Changes at the interface of a minibinder for a bacterial CENP-V/GFA domain-containing protein

Target sequence: MSTILTGGCQCGAVRYRLKTPPHEVSVCFCRMCQKAAGSYFGAFASSRIGEVEWTRGRPAIFNSSEVAERGFCRDCGTPLTFSYPGLGSLSVSVGSLDDAAAFQPSHAYSIEGRPAWFDELCRLEGSRTEDDIPPGLPEYRSRQHPDHDT

Starting binder, 75 residues: GALEAKVEFEGGYAQIIFRDKKGRRIVIFVDPDVDPEEFAEKVAYIFNLDDEEREELRQAVEAAVAELRRRAAQQ

Folding the sequences together gives this model.
Amino acid sequence: MSTILTGGCQCGAVRYRLKTPPHEVSVCFCRMCQKAAGSYFGAFASSRIGEVEWTRGRPAIFNSSEVAERGFCRDCGTPLTFSYPGLGSLSVSVGSLDDAAAFQPSHAYSIEGRPAWFDELCRLEGSRTEDDIPPGLPEYRSRQHPDHDT
Amino acid sequence: GALEAKVEFEGGYAQIIFRDKKGRRIVIFVDPDVDPEEFAEKVAYIFNLDDEEREELRQAVEAAVAELRRRAAQQ
């Protein structure tokens, strides 16, 4: 039972490793988390701060309130962290983990900010990437760092 | 009602898990060097805890710090 505990920003300038699995995985629907994530919610894997090892670079910090810090990659903008400094905890954005799907949330914060239609997301008509690529287009090369350490 | 704090000890720190009167789950980590009064005041400010919740948290932190110091003295 080996969970991938590495992660980082999209461009690879900031990378980290969680020394042990996070003690909580959660989502938050507050406006600050929505703005920080550029999404309908933020998703977090929370660890004791000493369990987060920075293996490349460091996040830039935005002080989102007098008590809260949010880390992001200065180069590519990927949201990376949230913390209340001094409380011994540091959360990484679930989307920055190399195997994000392995980190199922168990709690939702600020549920009053959840869109009224949110429960309909899993019933949307959808398409696969392969069905949306026009015939004849060359393969695109992503500038995304691979989902593992290099 | 006031919620009981669950405290777990590992590696020179204590994890404290409790629910406030609003049912909100709060997880914090303390080491033996924290000042229980200052720490509880900070947590109460961040999470808008009332005086009863803050005092219960202060007591939990004080007990955790004392136990951490006891464990460190045992080597």
């Amino acid at each position: 039972m080996s969970t991938i505990l590495t992660g980082g920003c999209q461009c690879g300038a900031v990378r980290y490793r969680l020394k042990t699995p996070p003690h909580e995985v959660s989502v938050c629907f507050c406006r600050m988390c929505q703005k920080a994530a550029g999404s309908y919610f933020g998703a977090f894997a929370s660890s004791r701060i000493g369990e987060v090892e920075w293996t490349r670079g460091r996040p830039a910090i935005f002080n989102s309130s007098e008590v809260a810090e949010r880390g992001f990659c200065r180069d590519c903008g990927t949201p990376l962290t949230f913390s209340y400094p001094g409380l011994g905890s540091l959360s990484v954005s679930v989307g920055s983990l190399d195997d994000a799907a392995a980190f199922q949330p168990s709690h939702a914060y600020s549920i009053e900010g959840r869109p009224a239609w949110f429960d309909e997301l899993c019933r949307l008509e959808g398409s696969r990437t392969e069905d949306d690529i026009p015939p004849g287009l060359p393969e695109y090369r992503s500038r995304q760092h691979p989902d593992h350490d290099t | 009602g006031a919620l009981e704090a669950k405290v777990e000890f590992e590696g020179g720190y204590a994890q404290i898990i409790f629910r406030d009167k609003k049912g909100r789950r709060i997880v914090i980590f303390v080491d033996p060097d924290v000042d229980p009064e200052e720490f509880a005041e900070k947590v109460a400010y961040i999470f808008n805890l009332d005086d009863e919740e803050r005092e219960e948290l202060r007591q939990a932190v004080e007990a955790a710090v004392a136990e951490l110091r006891r464990r460190a003295a045992q080597q």

The target is a bacterial CENP-V/GFA domain-containing protein, or possibly one domain of it. The site combines strand residues H23, E24, R48, S89, H107 and Y109 with loop residues E66, V67 and Y84 through G88. All structures and effects described here are computed predictions, unverified by experiment.

On the starting binder's second strand, Y13 lies against target R48. On its third, R25 forms a salt bridge with target E24, V27 touches H23, I28 touches L87, and F29 sits among H23, R48, G88 and S89. The binder's first helix covers the target's loops with F39, K42, V43, Y45, I46 and F47. Each variant is made from the best design so far, which I call the template.

Scoring Q15S/R25Q suggests about the same binding to the target. Binder Q15, on the second strand, only grazes target H23, and serine makes no lasting contact. Glutamine at 25 gives up the salt bridge to target E24 but makes a backbone hydrogen bond with Y109, which binder R24 now also touches. These gains may offset the loss. The template stays.

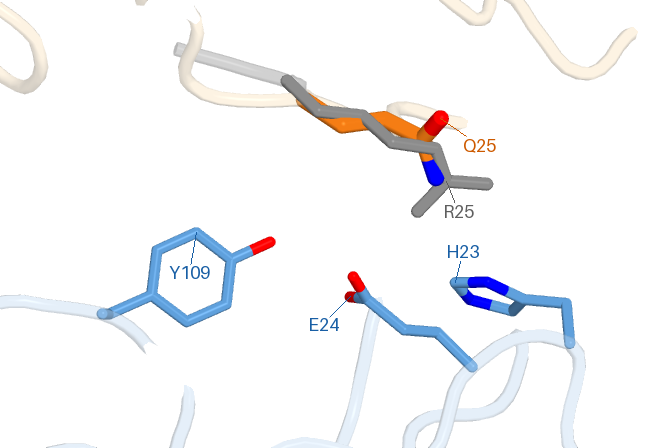
R25Q near target H23, E24 and Y109, with the old side chain in gray, the new one in orange and target residues in blue. Each close-up shows one of several predicted models, with close polar atoms joined by dashes; only those that persist from model to model count as bonds in the text.

The Y13R/V27T variant loses predicted affinity and is dropped. It cannot be placed reliably on the target, so there are no new contacts to read. Arginine at 13 could repel target R48, and threonine puts a hydroxyl where valine meets target H23, but either change could be responsible.

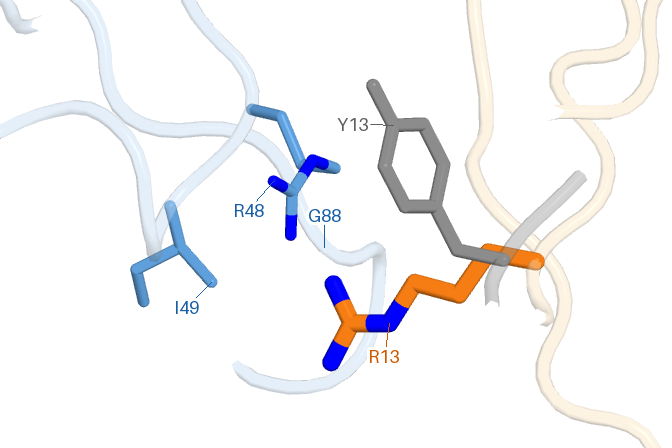
Y13R with target R48, I49 and G88.

F29V/V43F is modelled as a worse binder than the template and is not kept. Valine at 29 still reaches target H23 and R48, but loses G88, S89 and the backbone hydrogen bond to L87. Phenylalanine at 43 touches target L87, as valine does. Binder K42 also loses its hydrogen bond to the target's P85 backbone, and binder Y45 no longer rests against E66. This pair alone cannot tell us which change costs more.

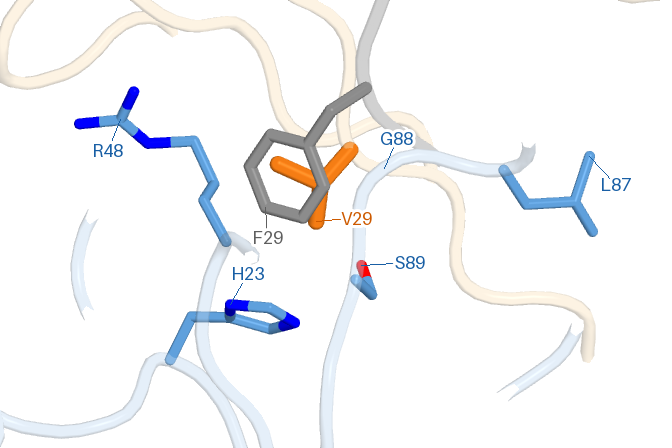
F29V with target H23, R48, L87, G88 and S89.

With I28V/V43W introduced, computed affinity falls sharply, so the template stands. Both original residues touch target L87, and the variant has no dependable bound arrangement. Tryptophan may be too large for the space beside L87, even with a smaller residue at 28.

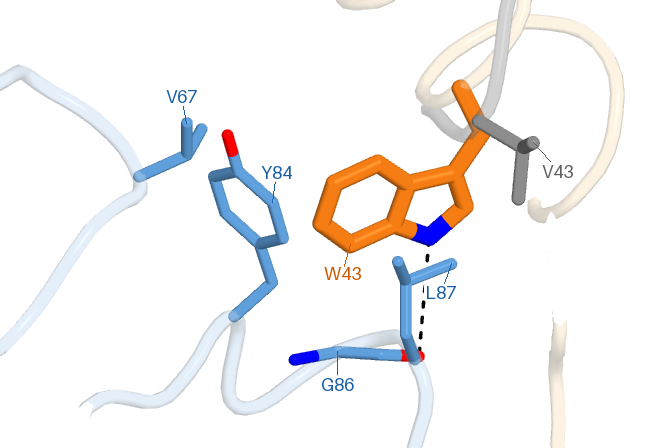
V43W with target V67, Y84, G86 and L87.

F29V alone is expected to leave the binder holding the target more tightly, and it becomes the template. Valine keeps target H23 and R48, while the same contacts disappear as in F29V/V43F, so the contacts do not explain the gain. Perhaps a compact, beta-branched residue suits this strand better. The comparison does point to V43F as the liability in the earlier pair, plausibly through crowding.

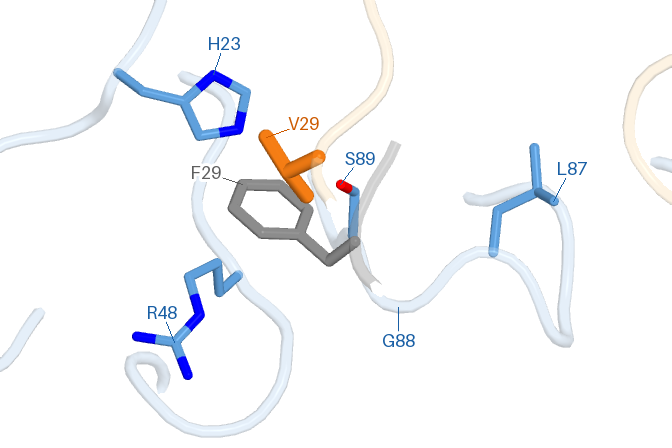
F29V beside target H23, R48 and L87 through S89.

Evaluating Y13V suggests poorer binding, and tyrosine stays. Valine still touches target R48, but probably cannot replace the broad face that an aromatic ring offers to arginine's flat, charged end.

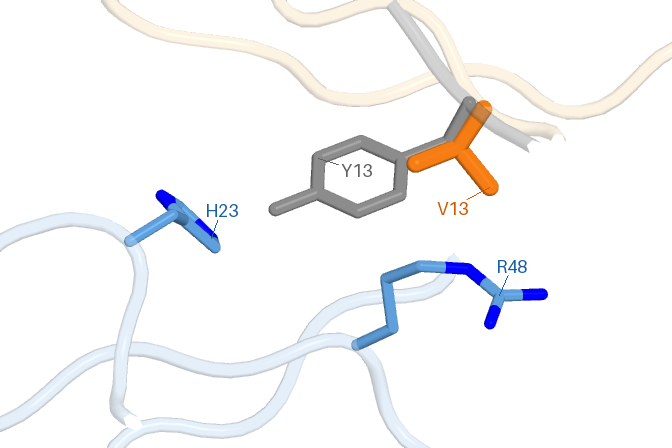
Y13V with target H23 and R48.

The D31F variant loses a great deal of predicted affinity and is discarded. Binder D31 sits in a loop and only brushes target R48. Phenylalanine makes fuller contact there, while a hydrogen bond that this template has between binder Q15 and target H23 disappears. Removing a negative charge near the arginine, or disturbing the loop, may cost much more than the ring returns.

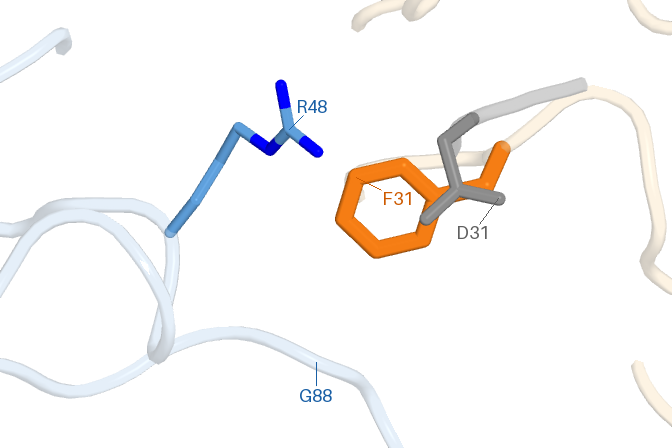
D31F with target R48 and G88.

V29Q is predicted to be a weaker binder than the template, so valine stays. Glutamine keeps the contacts with target H23 and R48 and even adds a hydrogen bond to H23. That bond may not repay the cost of burying a flexible polar group. Both glutamine and phenylalanine trail valine, consistent with a preference for a compact side chain here.

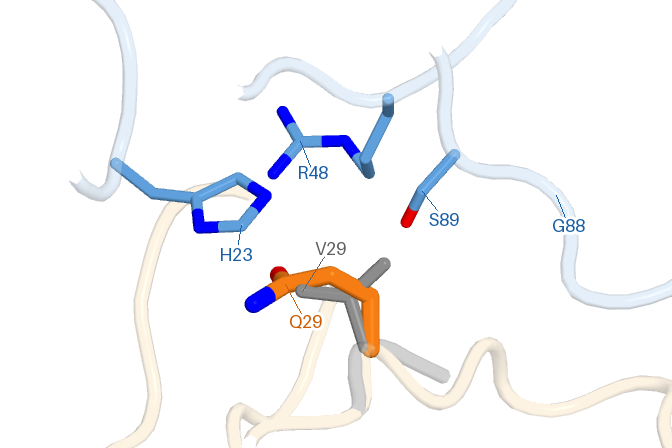
V29Q with target H23, R48, G88 and S89.

With Y13S in place, modelled affinity falls, and the change is dropped. Serine, like valine, remains in contact with target R48. A small polar residue and a small nonpolar one both do worse than tyrosine, which suggests that the ring matters.

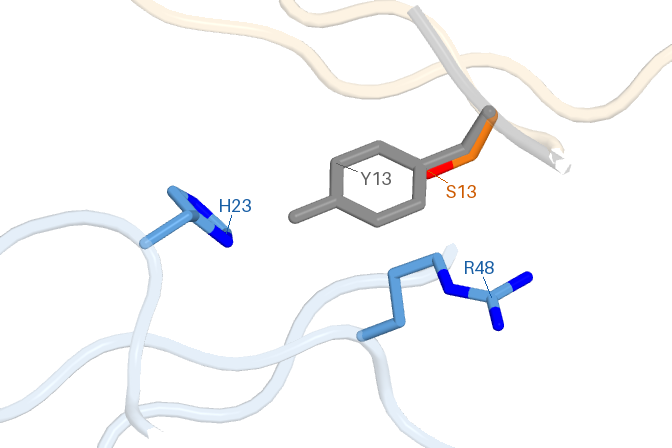
Y13S with target H23 and R48.

Y13W/K42L is expected to tighten binding, and both changes join F29V in the template. Tryptophan spans target H23 and R48, where tyrosine reaches only R48. On the helix, leucine settles against target G86 and L87, which lysine only skims in the preceding template. Binder V29 gains contact with target G88, while binder Q15 loses its hydrogen bond to H23. A wider ring and better nonpolar cover for the loop are both plausible benefits, but their contributions are not separated.

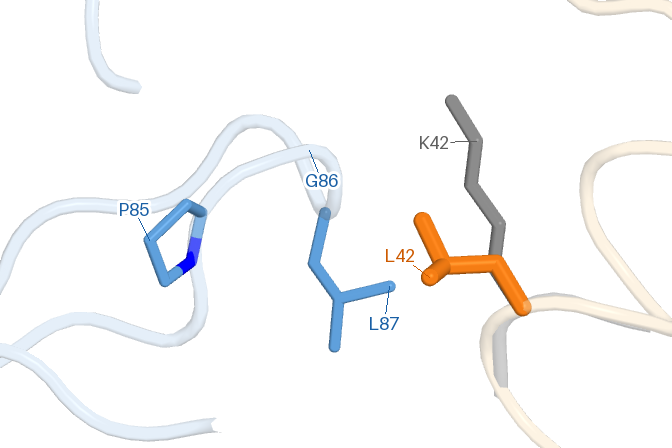
K42L with target P85, G86 and L87.

Scoring W13Y/Q15R suggests weaker binding, so the template stays. The return to tyrosine removes position 13's contact with target H23, and binder V29 loses G88. Arginine at 15 does reach H23, apparently without compensating. This fits a useful role for tryptophan, although arginine could carry its own penalty.

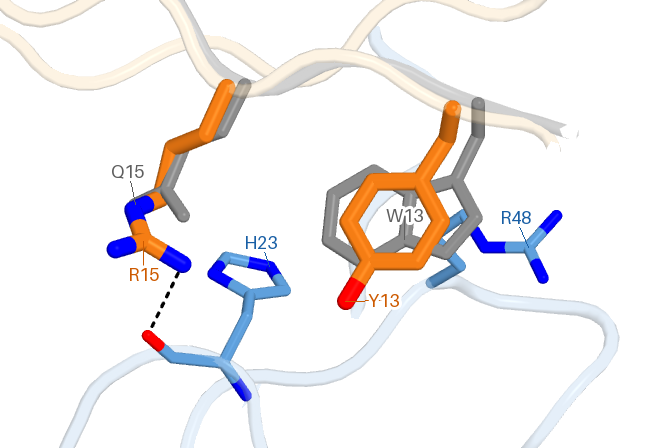
W13Y/Q15R with target H23 and R48.

The R25Q/L42F variant suffers a large loss of predicted affinity and is rejected. In this template, binder R25 pairs with target E24, lies against H107 and hydrogen bonds to Y109. Glutamine retains only H107. Phenylalanine at 42 still meets target G86 and L87, but binder V29 loses G88. The missing polar contacts are a tempting explanation, yet R25Q is tolerated alongside Q15S in the starting design, so the bulk at 42 may matter too.

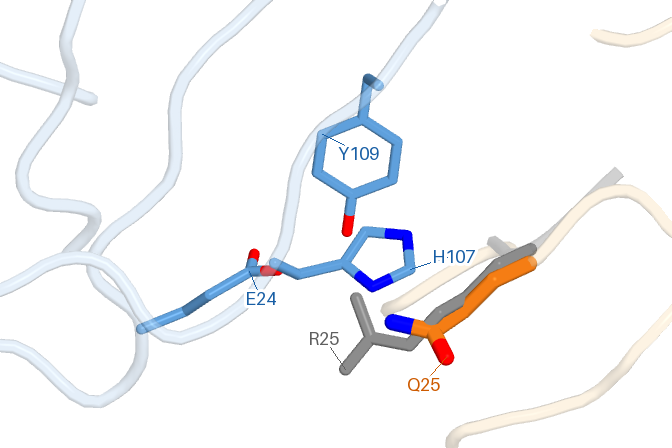
R25Q with target E24, H107 and Y109.

Q15K/F39Y is modelled to bind about as well as the template, which is retained. Lysine at 15 hydrogen bonds to the backbone of target H23. Tyrosine at 39 keeps the ring contact with target L87 and adds a hydrogen bond to its backbone, while binder V29 loses G88. The new bonds may merely replace bonds to water.

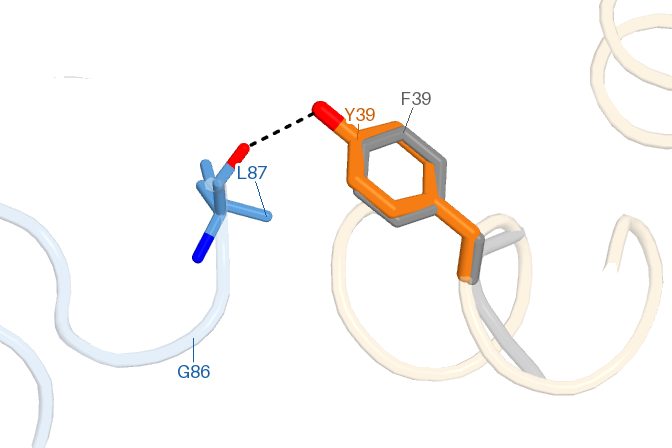
F39Y with target G86 and L87.

With only F39Y introduced, computed affinity holds steady, and the template is unchanged. The ring still rests against target L87, and the hydrogen bond to its backbone appears again. With no contact lost elsewhere, the hydroxyl itself looks roughly neutral.

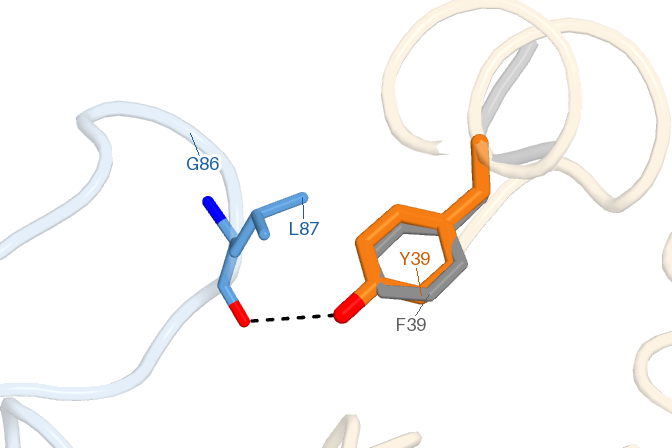
F39Y beside target G86 and L87.

Q15K/R54Q is expected to leave binding about as tight as before and is not adopted. Lysine lies against target H23 and bonds to its backbone, while binder V29 again loses G88, possibly an even trade. Position 54, on the binder's second helix, has no persistent target contact with either side chain.

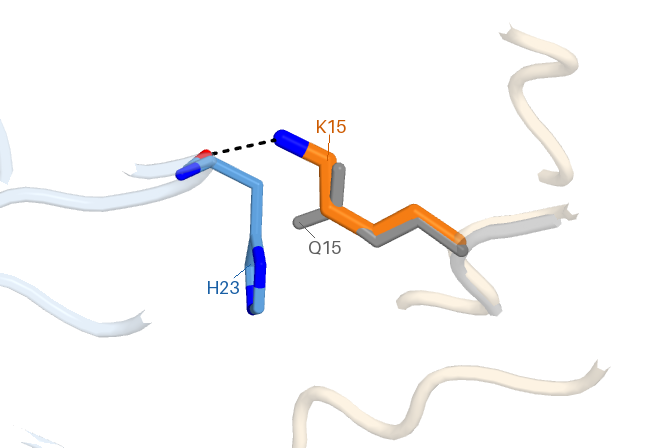
Q15K with target H23.

Evaluating R24Q/F39Y suggests essentially unchanged binding, so the template stays. Neither arginine nor glutamine at binder position 24, on the third strand, engages the target consistently here. Tyrosine at 39 repeats its hydrogen bond to the target's L87 backbone, again without evident benefit.

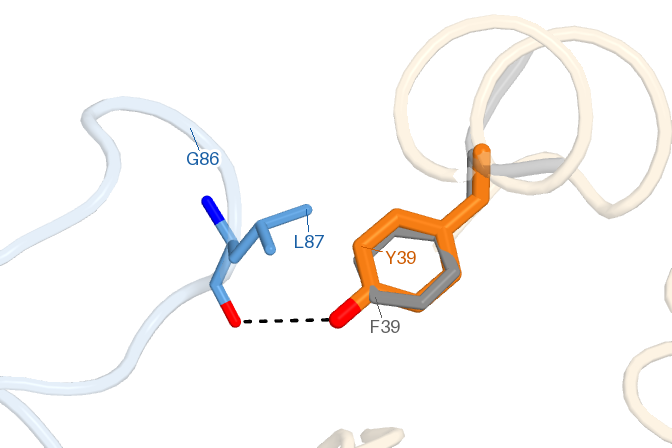
F39Y near target G86 and L87.

The L42P variant loses predicted affinity heavily and is discarded. Leucine covers target G86 and L87, whereas proline scarcely reaches L87. Binder V43 gains contact with L87, but binder F39 loses it and V29 loses G88. Proline lacks the backbone NH needed for helical hydrogen bonding, so it probably distorts the helix and shifts its neighbours.

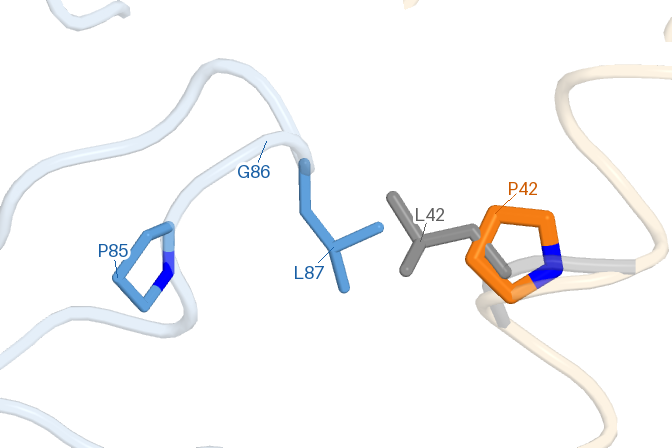
L42P with target P85, G86 and L87.

The best design overall is Y13W/F29V/K42L. It is predicted to bind far better than the starting design, and its interface is modelled with confidence.

Final binder sequence: GALEAKVEFEGGWAQIIFRDKKGRRIVIVVDPDVDPEEFAELVAYIFNLDDEEREELRQAVEAAVAELRRRAAQQ

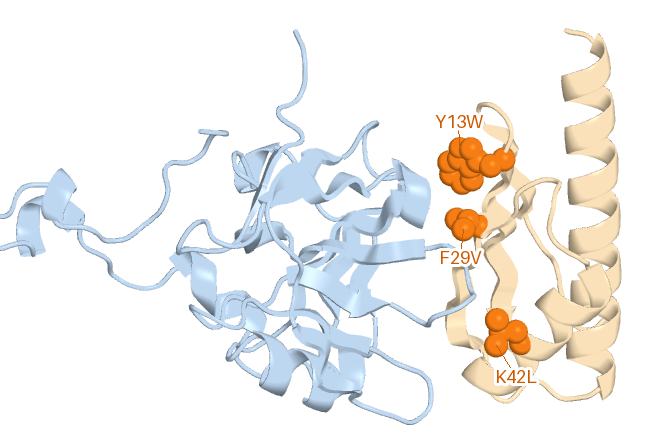
The whole final complex, with the target in pale blue, the binder in pale orange and the side chains changed by Y13W/F29V/K42L as orange spheres.

For this target, the predictions favor a broad aromatic residue at binder position 13, against target H23 and R48, and a compact valine at 29, against H23, R48 and G88. Binder R25 supplies the charged partner for target E24 and also reaches H107 and Y109, though its individual value is untested. Over the target's loops, they favor an intact helix with a largely nonpolar face: phenylalanine or tyrosine at 39 against L87, leucine at 42 against G86 and L87, and binder Y45, I46 and F47 together covering V67, Y84 and L87.

The predictions argue against small residues at 13, phenylalanine or glutamine at 29, phenylalanine in place of D31, proline at 42 and, on the evidence of paired changes, large aromatics at 43. Extra hydrogen bonds from positions 15 and 39 are tolerated but bring no clear predicted gain, so side chains that fit the site appear to matter more than added contacts.